An antibody Fv against a Sporosarcina DUF4351 protein

The target, a DUF4351 domain-containing protein from Sporosarcina, or possibly one domain of it: MTLADQWREEGLQKGIEKGKQIGKEEALAEVAANQLTERFGKLPVDIKDAIMRADSIALGLLLSNIFRYESVEDVWKYIQ

The starting Fv: VH: QVQLVQSGAEVKKPGASVKVSCKASGYTSNVPGITWVRQAPGQGLEWMGWIFSIIGLTNYAQRLQGRVTMTTDTSTSTAYMELRSLRSDDTAVYYCARISPDEEKGGIPIFDPWGQGTLVTVSS VL: DIQMTQSPSSLSASVGDRVTITCRASQSVRNKLNWYQQKPGKAPKLLISAASNLQSGVPSRFSGSGSGTDFTLTISSLQPDDFATYYCQQYGHFPHTFGQGTKLEIK

Structure prediction before any mutation:
């Protein structure tokens, strides 16, 4: 991890603490996109866009079921 | 159908803590999320937070942050809400509700069923 | 925080009446809105998910419509079992918020 990465990560954590209500849905969407990318590779644009628009409940359900997905297309059960 | 059964009413003094349980029964093989909502006497509903236990994710209402902890025990299909440093304005009925996906329509979360409620009275 | 404002706060109606209850969000919640019925001493009961999705076991006289900021719950022909308090709830933004409730009473 570079020093620049460490500073960026520290800034993100402070932003989350100070802006919890505003930033939580976007942070959760990034977690979901990263987890799906790690498992299935580069996400289709329509799926990535739908993840970034999803509410936190949809993202929580999506993530809670990620171990059952056979393909990235299974996300459509939880997002639109 | 899944049923949520909550622990019984409690009377507490200011400064104490309360831990309300919410046990899922019936066909309970998957309870991905639980939300907690409270209702002060004669008042409307107030969201407290939610938990998705499988992924270890919680989110609490900001004005309760630092005083509330939500947990689950998957071996007993039971969710818990602990509220610390109780005040008299924490007197309310506390409800749990299951969060699940709609089986037919994608992208629709279903907040059903609800527990029967747990009255917590905080009085000096 | 998104404020959810219900109208009216209370109303009186007779069996057989058509009843409408509105909910207005202070900013768009898209379709991320639920409707609940609550009777005294009982938990809320989910009627409508995602603005218009009628829940299983809920009578077809209940319907929901709207998107964005303006939402309506309609009871097409009021029955004795429908006298209760009704709440809307948005889940599109943190924190999740409820309307203040609409008490529907028998005339």
């Amino acid at each position: 991890m570079t020093l620049a990465d460490q500073w960026r990560e520290e800034g993100l954590q402070k932003g989350i603490e100070k802006g919890k209500q505003i930033g939580k849905e976007e942070a959760l969407a990034e977690v979901a996109a990263n987890q799906l990318t790690e498992r299935f590779g580069k996400l289709p644009v329509d799926i990535k866009d739908a993840i970034m628009r999803a509410d936190s409940i949809a993202l929580g359900l999506l993530l809670s079921n990620i171990f059952r997905y056979e393909s990235v297309e299974d996300v459509w059960k939880y997002i639109q | 159908q899944v049923q949520l059964v909550q622990s019984g009413a409690e009377v507490k003094k200011p400064g104490a803590s309360v831990k309300v349980s919410c046990k899922a029964s019936g066909y309970t093989s998957n309870v991905p999320g639980i939300t907690w909502v409270r209702q002060a006497p004669g008042q409307g509903l107030e969201w407290m937070g939610w938990i998705f236990s499988i992924i270890g994710l919680t989110n609490y209402a900001q004005r309760l942050q630092g005083r509330v902890t939500m947990t689950t025990d998957t071996s007993t299909s039971t969710a818990y809400m602990e509220l610390r440093s109780l005040r008299s304005d924490d007197t309310a009925v506390y409800y749990c509700a299951r969060i699940s996906p709609d089986e037919e329509k994608g992208g629709i979360p279903i907040f059903d069923p609800w527990g029967q409620g747990t009255l917590v009275t905080v009085s000096s | 925080d998104i404020q959810m404002t219900q109208s009216p706060s209370s109303l009186s109606a007779s069996v057989g009446d058509r009843v409408t209850i509105t909910c207005r969000a202070s900013q768009s919640v898209r379709n991320k809105l639920n409707w609940y019925q609550q009777k005294p001493g009982k938990a809320p009961k989910l009627l409508i998910s995602a603005a218009s999705n009628l829940q299983s076991g809920v009578p077809s006289r209940f319907s929901g419509s709207g998107s964005g900021t303006d939402f309506t719950l309609t009871i097409s022909s009021l029955q004795p079992d429908d006298f209760a308090t009704y709440y809307c709830q948005q889940y599109g933004h943190f924190p999740h918020t409820f309307g203040q409730g609409t008490k529907l009473e028998i005339k």

Heavy- and light-chain residues carry H: and L:, and unprefixed residues are the target's. Numbering is sequential along each chain. Every structure here, and every verdict on whether binding rises, falls or holds, is computed rather than measured.

The site is largely helical. In the starting model, Ile57 is surrounded by H:Trp50, H:Phe52, H:Ile99, H:Pro109, H:Phe111 and L:His96, with Leu61 alongside. CDR-H3 reaches the target's C-terminal residues, Lys77 to Gln80, while the light chain meets the loop at Asp55 and the helix bearing Lys24 and Glu25.

The first trial is H:p.Ser100Asp + L:p.His93Tyr. The serine, in CDR-H3, grazes Leu61, and the histidine, in CDR-L3, grazes Glu25. For this variant, predicted affinity declines sharply. No reliable complex emerges. A carboxylate beside leucine could be costly, but the tyrosine may share the blame.

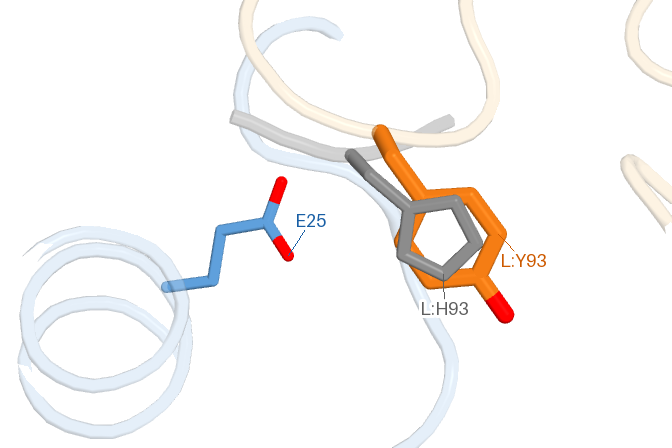
L:p.His93Tyr near Glu25, with the old side chain gray, the new one orange and target residues blue. These views use one predicted model apiece and draw its polar contacts as dashes; the text counts only contacts that most of the models share.

Next is H:p.Gly107Phe, at a CDR-H3 glycine whose backbone hydrogen-bonds to that of Lys77. My guess from the model is that it weakens binding. The ring lies against Lys77 and Tyr78, but the backbone bond goes, as do the H:Gly106 bond to Gln80 and the H:Pro101 contact with Tyr78. The bulk seems to disturb a close-fitting loop.

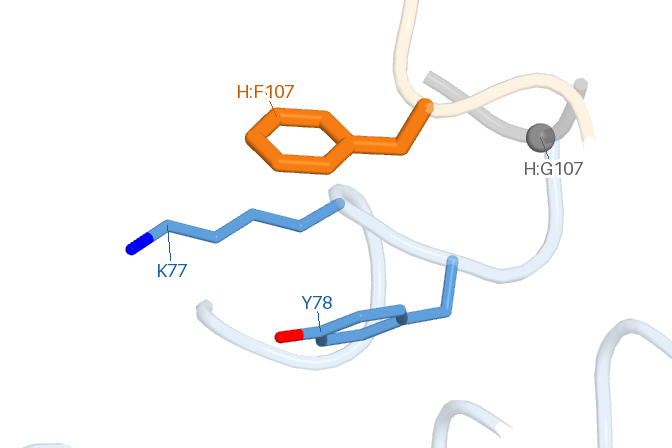
H:p.Gly107Phe with Lys77 and Tyr78.

H:p.Ile55Thr + H:p.Ile99Ser replaces a CDR-H2 isoleucine resting on Leu63 and Ser64 and a CDR-H3 isoleucine resting on Ile57 and Leu61. Here's what the pair is predicted to do: it lowers affinity greatly. The variant has no dependable pose. Both substitutions put smaller, polar groups against hydrophobic surface, and either could be responsible.

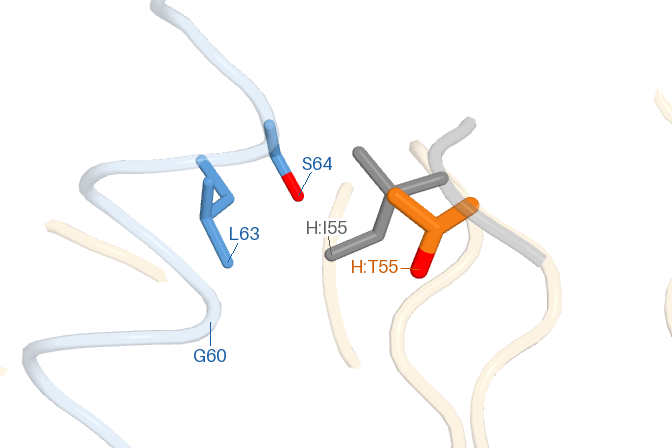
H:p.Ile55Thr, laid onto the earlier pose, with Gly60, Leu63 and Ser64.

H:p.Gly107Ala adds just a methyl to the glycine that pairs with Lys77. This binder is expected to hold the target less avidly than the current lead, still the starting Fv. The Lys77 bond survives and the methyl touches Gln80, but H:Gly106 again loses its bond to Gln80. Even a small side chain apparently perturbs the loop.

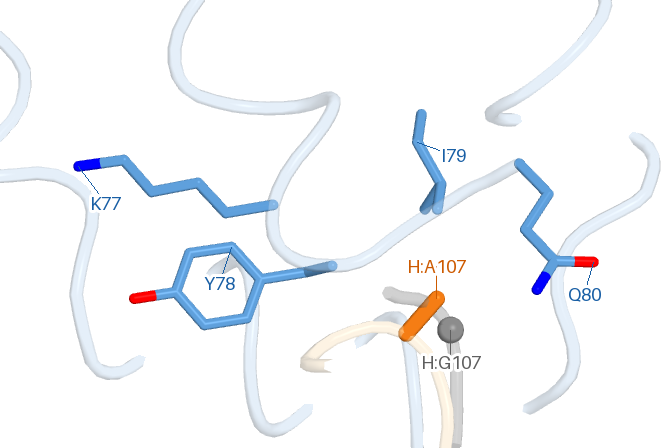
H:p.Gly107Ala beside Lys77 through Gln80.

L:p.Arg30Met changes a CDR-L1 arginine that hydrogen-bonds to the backbone of Arg53 while sitting near its positive charge. For this variant, predicted affinity holds steady, and the substitution is not kept. Methionine only brushes Arg53. Perhaps the lost bond and the relieved repulsion cancel.

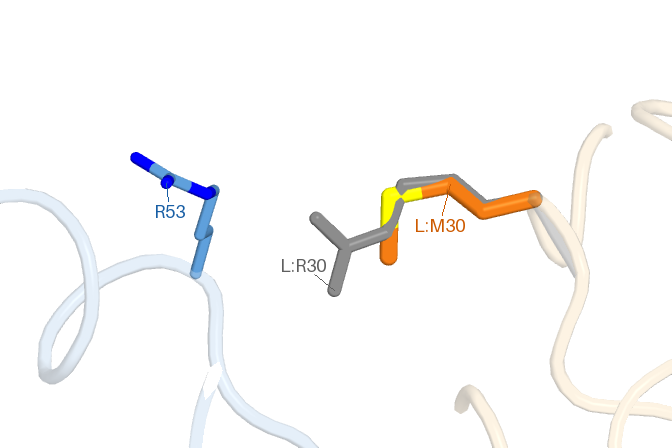
L:p.Arg30Met with Arg53.

L:p.Arg30Gly + L:p.Lys32Ala removes that arginine along with the CDR-L1 lysine that lies against Asp55 and forms a salt bridge to it. My prediction is that this weakens binding. Neither new residue keeps a stable contact. Since methionine is tolerated at L:30, I suspect the lost salt bridge, though glycine might also loosen the loop.

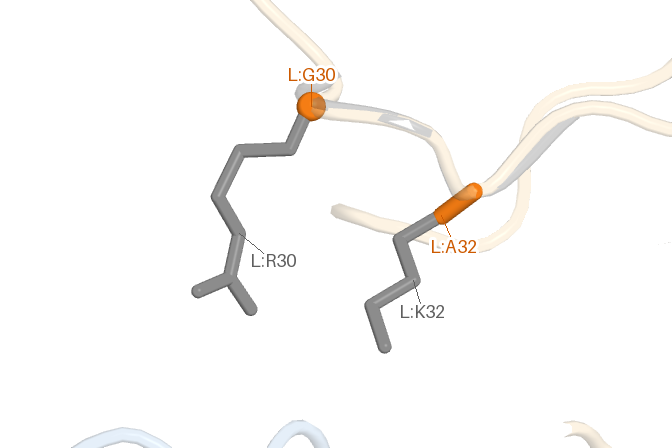
L:p.Arg30Gly + L:p.Lys32Ala, with no target residue near enough to draw.

In H:p.Phe111Lys + L:p.Pro95Gln, the CDR-H3 phenylalanine touches Ile57, while the CDR-L3 proline has no regular target contact. Here's what the pair does in the computation: it lowers affinity drastically. No trustworthy pose is found. A charge in the hydrophobic cluster around Ile57 is the likelier culprit, but the glutamine is not tested alone.

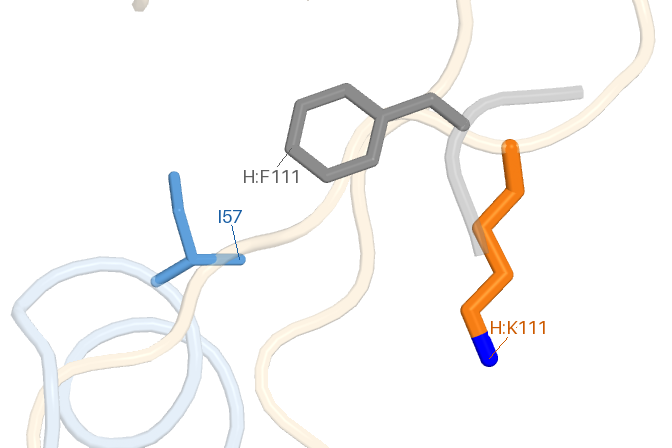
H:p.Phe111Lys, laid onto the earlier pose, with Ile57.

H:p.Asn30Thr alters a CDR-H1 residue with no lasting hold on the target. This binder is expected to bind more avidly than the current lead, and it takes over. Threonine only skims Asn65, Arg68, Lys77 and Tyr78, but neighboring H:Val31 now lies against Ser64 and uses its backbone to hydrogen-bond to Asn65. H:Pro32 and H:Ile99 let go of Leu61. I read this as CDR-H1 settling into a more productive position.

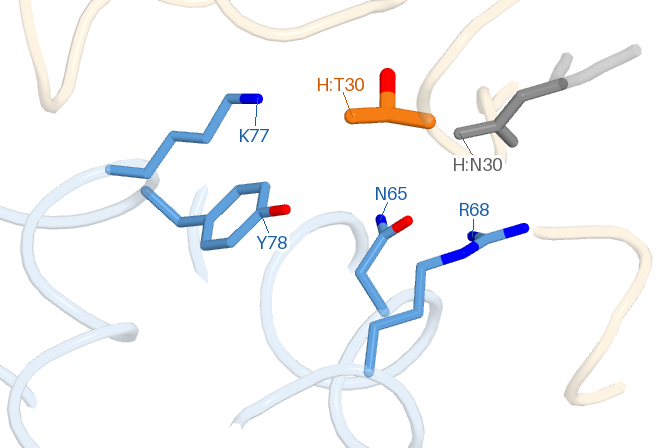
H:p.Asn30Thr with Asn65, Arg68, Lys77 and Tyr78.

On this new lead, H:p.Gly107Asn returns to the glycine bonded to Lys77. For this variant, predicted affinity declines steeply. Asparagine keeps the backbone bond, touches Ile79 and Gln80, and hydrogen-bonds to Gln80, while H:Pro101 leaves Lys77 and H:Leu57 leaves Lys20. The contacts do not explain so large a drop. With phenylalanine and alanine also unfavorable, the loop probably needs glycine's small size or backbone freedom.

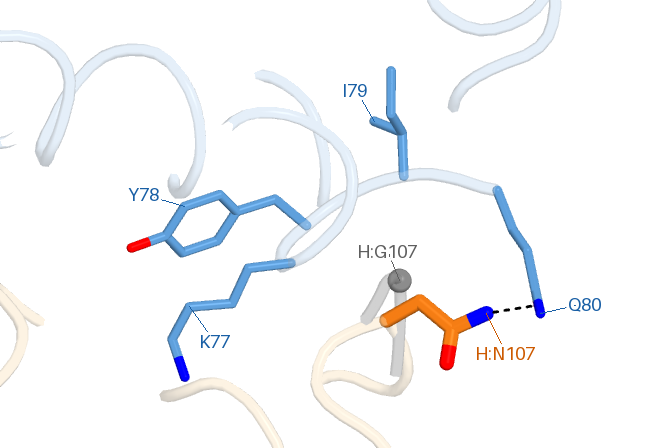
H:p.Gly107Asn beside Lys77 through Gln80.

H:p.Ile55Phe + L:p.Tyr91His changes the isoleucine now lying against Ile16, Leu63 and Ser64, and a CDR-L3 tyrosine lying against Asp55. My guess from the model is that it weakens binding. Phenylalanine contacts Glu9 and Leu12 instead, histidine hardly reaches Asp55, and H:Val31 loses Ser64 and Asn65. Either the displaced heavy-chain packing or the thinner cover on Asp55 could account for it.

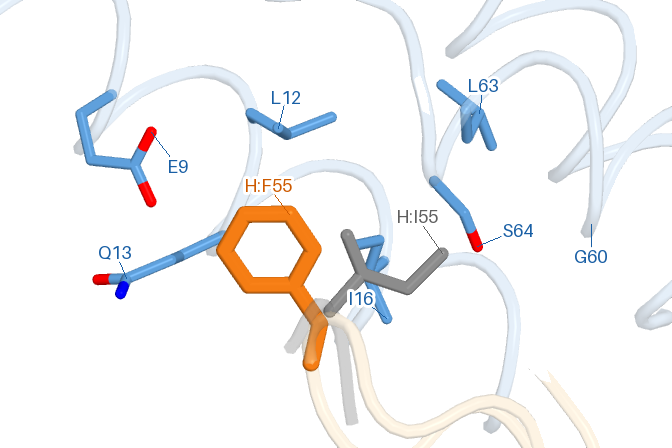
H:p.Ile55Phe among Glu9, Leu12, Ile16, Leu63 and Ser64.

H:p.Val31Ile enlarges the valine that sits against Ser64, Asn65 and Phe67 and makes the backbone bond to Asn65. Here's its predicted effect: it lowers affinity. Isoleucine holds none of those contacts, although H:Ile99 regains Leu61. The extra carbon probably keeps CDR-H1 from seating against the helix.

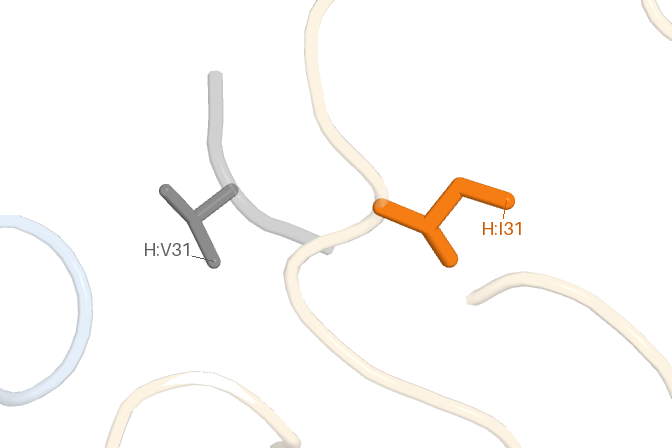
H:p.Val31Ile, with no target residue near enough to draw.

H:p.Ile54Leu reshapes a CDR-H2 side chain that only brushes Glu9 and Gln13. This binder is expected to bind about as avidly as the current lead, which stays. Leucine finds Phe67, but H:Ile55 loses Ile16 and Ser64, and H:Leu57 loses Lys20. It looks like an even exchange of peripheral packing.

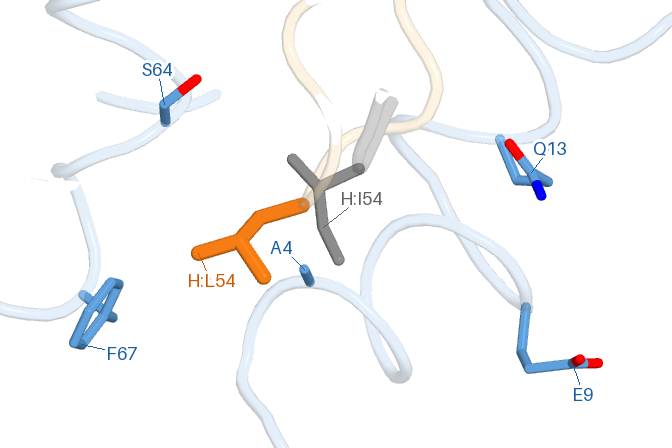
H:p.Ile54Leu with Glu9, Gln13, Ser64 and Phe67.

H:p.Phe52Thr removes the CDR-H2 ring that spans Ile57, Gly60 and Leu61. For this variant, predicted affinity declines. Threonine keeps Gly60 and hydrogen-bonds to Ser64, but reaches neither Ile57 nor Leu61, and H:Pro101 also loses Leu61. Glycine leaves a flat patch on a helix that suits an aromatic ring, and the polar bond seems a poor replacement.

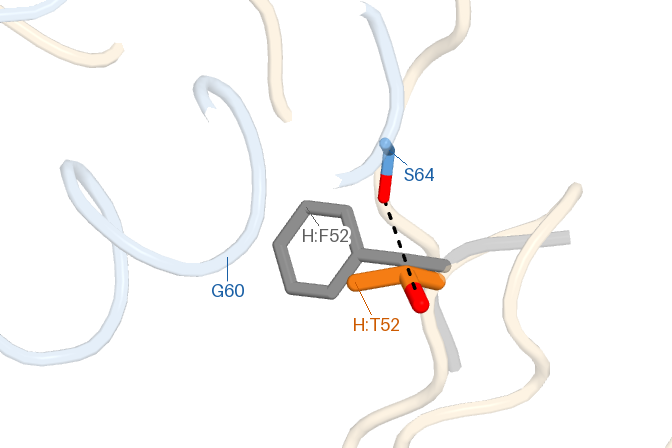
H:p.Phe52Thr with Gly60 and Ser64.

L:p.Arg30Ser shortens the arginine bonded to the Arg53 backbone. My prediction is that it leaves binding essentially unchanged, and the current lead stands. Serine makes no persistent contact. Together with methionine, this suggests that the arginine contributes little overall.

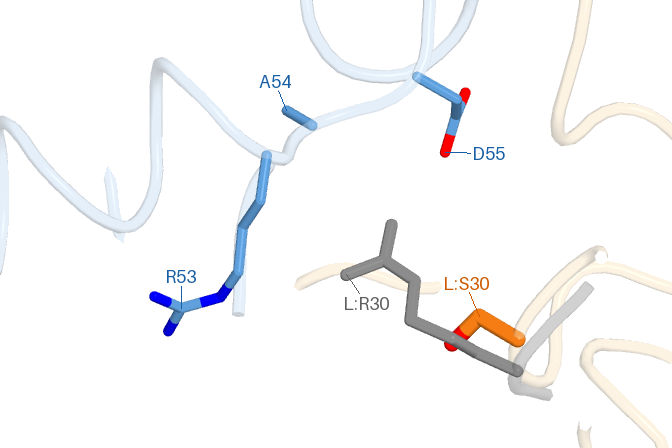
L:p.Arg30Ser near Arg53, Ala54 and Asp55.

H:p.Val31Thr + H:p.Ile54Ala changes the valine on Ser64, Asn65 and Phe67, and the isoleucine skimming Glu9 and Gln13. Here's what the pair is predicted to do: it raises affinity, and both are carried forward. Threonine keeps the Ser64 contact and the backbone bond to Asn65, and adds a hydrogen bond to Arg68. Alanine tucks against Ser64, which H:Ile55 releases along with Ile16. A valine-sized residue with a hydroxyl plausibly suits this polar edge, and alanine may allow a closer approach, but their contributions cannot be separated.

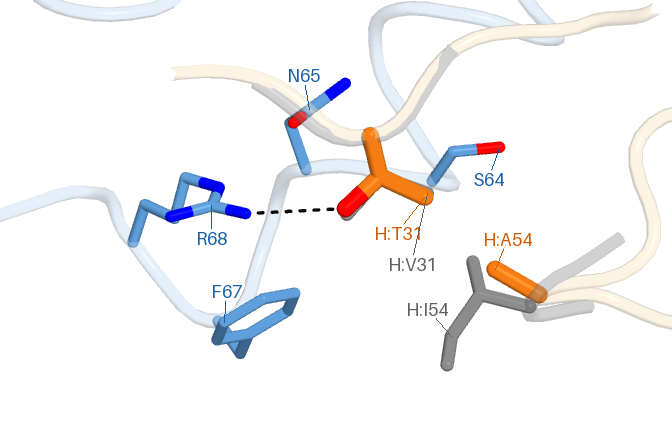
H:p.Val31Thr + H:p.Ile54Ala with Ser64, Asn65, Phe67 and Arg68.

H:p.Ser100Thr + L:p.His96Leu alters the serine grazing Leu61 and the CDR-L3 histidine touching Ile57. This binder is expected to bind less avidly than the current lead. Both new residues keep those contacts, but H:Gly106 loses its Gln80 bond, and H:Glu103 replaces H:Pro101 against Lys77. CDR-H3 seems to shift, and either substitution could be the cause.

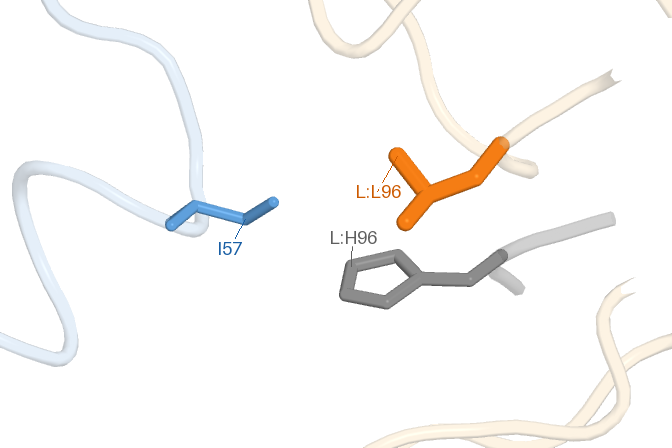
L:p.His96Leu with Ile57.

L:p.Pro95Gly replaces the CDR-L3 proline, which has no stable contact with the target. For this variant, predicted affinity improves, making it the current lead. Glycine makes no contact either, but adjacent L:Phe94 gains packing against Glu25 and Leu28. Freeing the backbone probably lets that ring settle onto the helix.

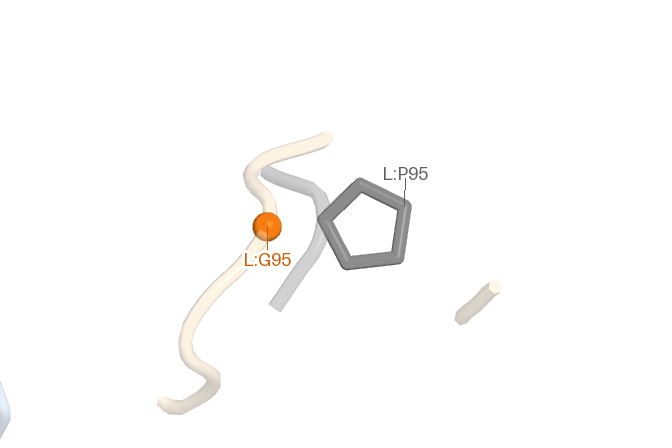
L:p.Pro95Gly, with no target residue near enough to draw.

H:p.Ser53Trp + H:p.Ile55Val changes a CDR-H2 serine with no consistent target contact and the isoleucine now resting on Leu12 and Leu63. My guess from the model is that it weakens binding. Tryptophan finds no partner and valine keeps both leucines, so the contacts offer no clear explanation.

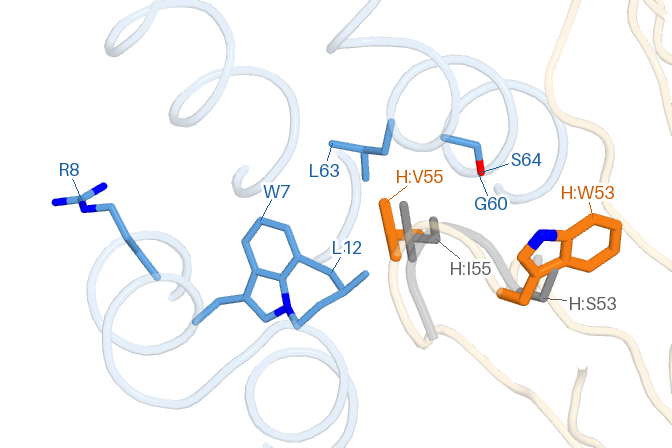
H:p.Ser53Trp + H:p.Ile55Val with Trp7, Arg8, Leu12, Leu63 and Ser64.

The best design overall is H:p.Asn30Thr + H:p.Val31Thr + H:p.Ile54Ala + L:p.Pro95Gly, which has a confidently modelled interface and is predicted to bind far better than the start.

Its sequence: VH: QVQLVQSGAEVKKPGASVKVSCKASGYTSTTPGITWVRQAPGQGLEWMGWIFSAIGLTNYAQRLQGRVTMTTDTSTSTAYMELRSLRSDDTAVYYCARISPDEEKGGIPIFDPWGQGTLVTVSS VL: DIQMTQSPSSLSASVGDRVTITCRASQSVRNKLNWYQQKPGKAPKLLISAASNLQSGVPSRFSGSGSGTDFTLTISSLQPDDFATYYCQQYGHFGHTFGQGTKLEIK

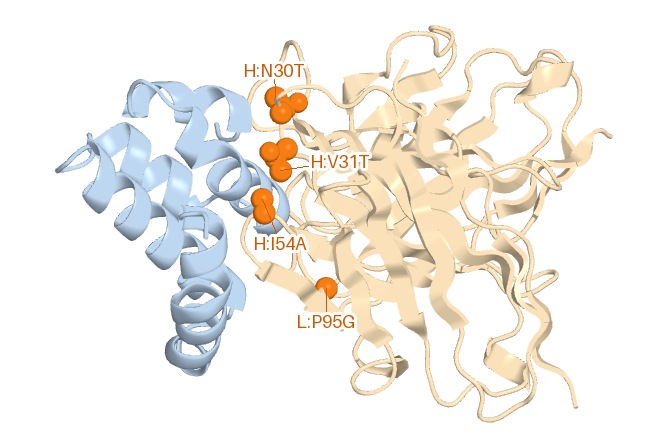
The final complex, with the target pale blue, the binder pale orange and the substituted side chains as orange spheres.

The predictions favor a hydrophobic center over Ile57, Gly60 and Leu61, with an aromatic ring at H:52 and support from H:Trp50, H:Ile99, H:Pro101, H:Pro109 and H:Phe111. Beside it, they favor aliphatic packing from H:Ile55 and H:Leu57 on Leu12, Leu28 and Leu63. Along Ser64, Asn65 and Arg68, compact residues do best: threonine at H:30, and threonine at H:31 combined with alanine at H:54. The target's C-terminus is best met by backbone hydrogen bonds, with glycine at H:107. On the light chain, the models support keeping L:Lys32 and L:Tyr91 at Asp55, and placing glycine at L:95 next to the L:Phe94 ring, while L:30 is permissive.

They argue against side chains at H:107, extra bulk at H:31 and giving up the H:52 ring for a hydrogen bond. Polar or charged replacements in the hydrophobic center also look risky, though apart from H:52 that evidence comes from paired substitutions. New contacts alone are a poor guide here, since the favorable single substitutions appear to work by positioning their neighbors.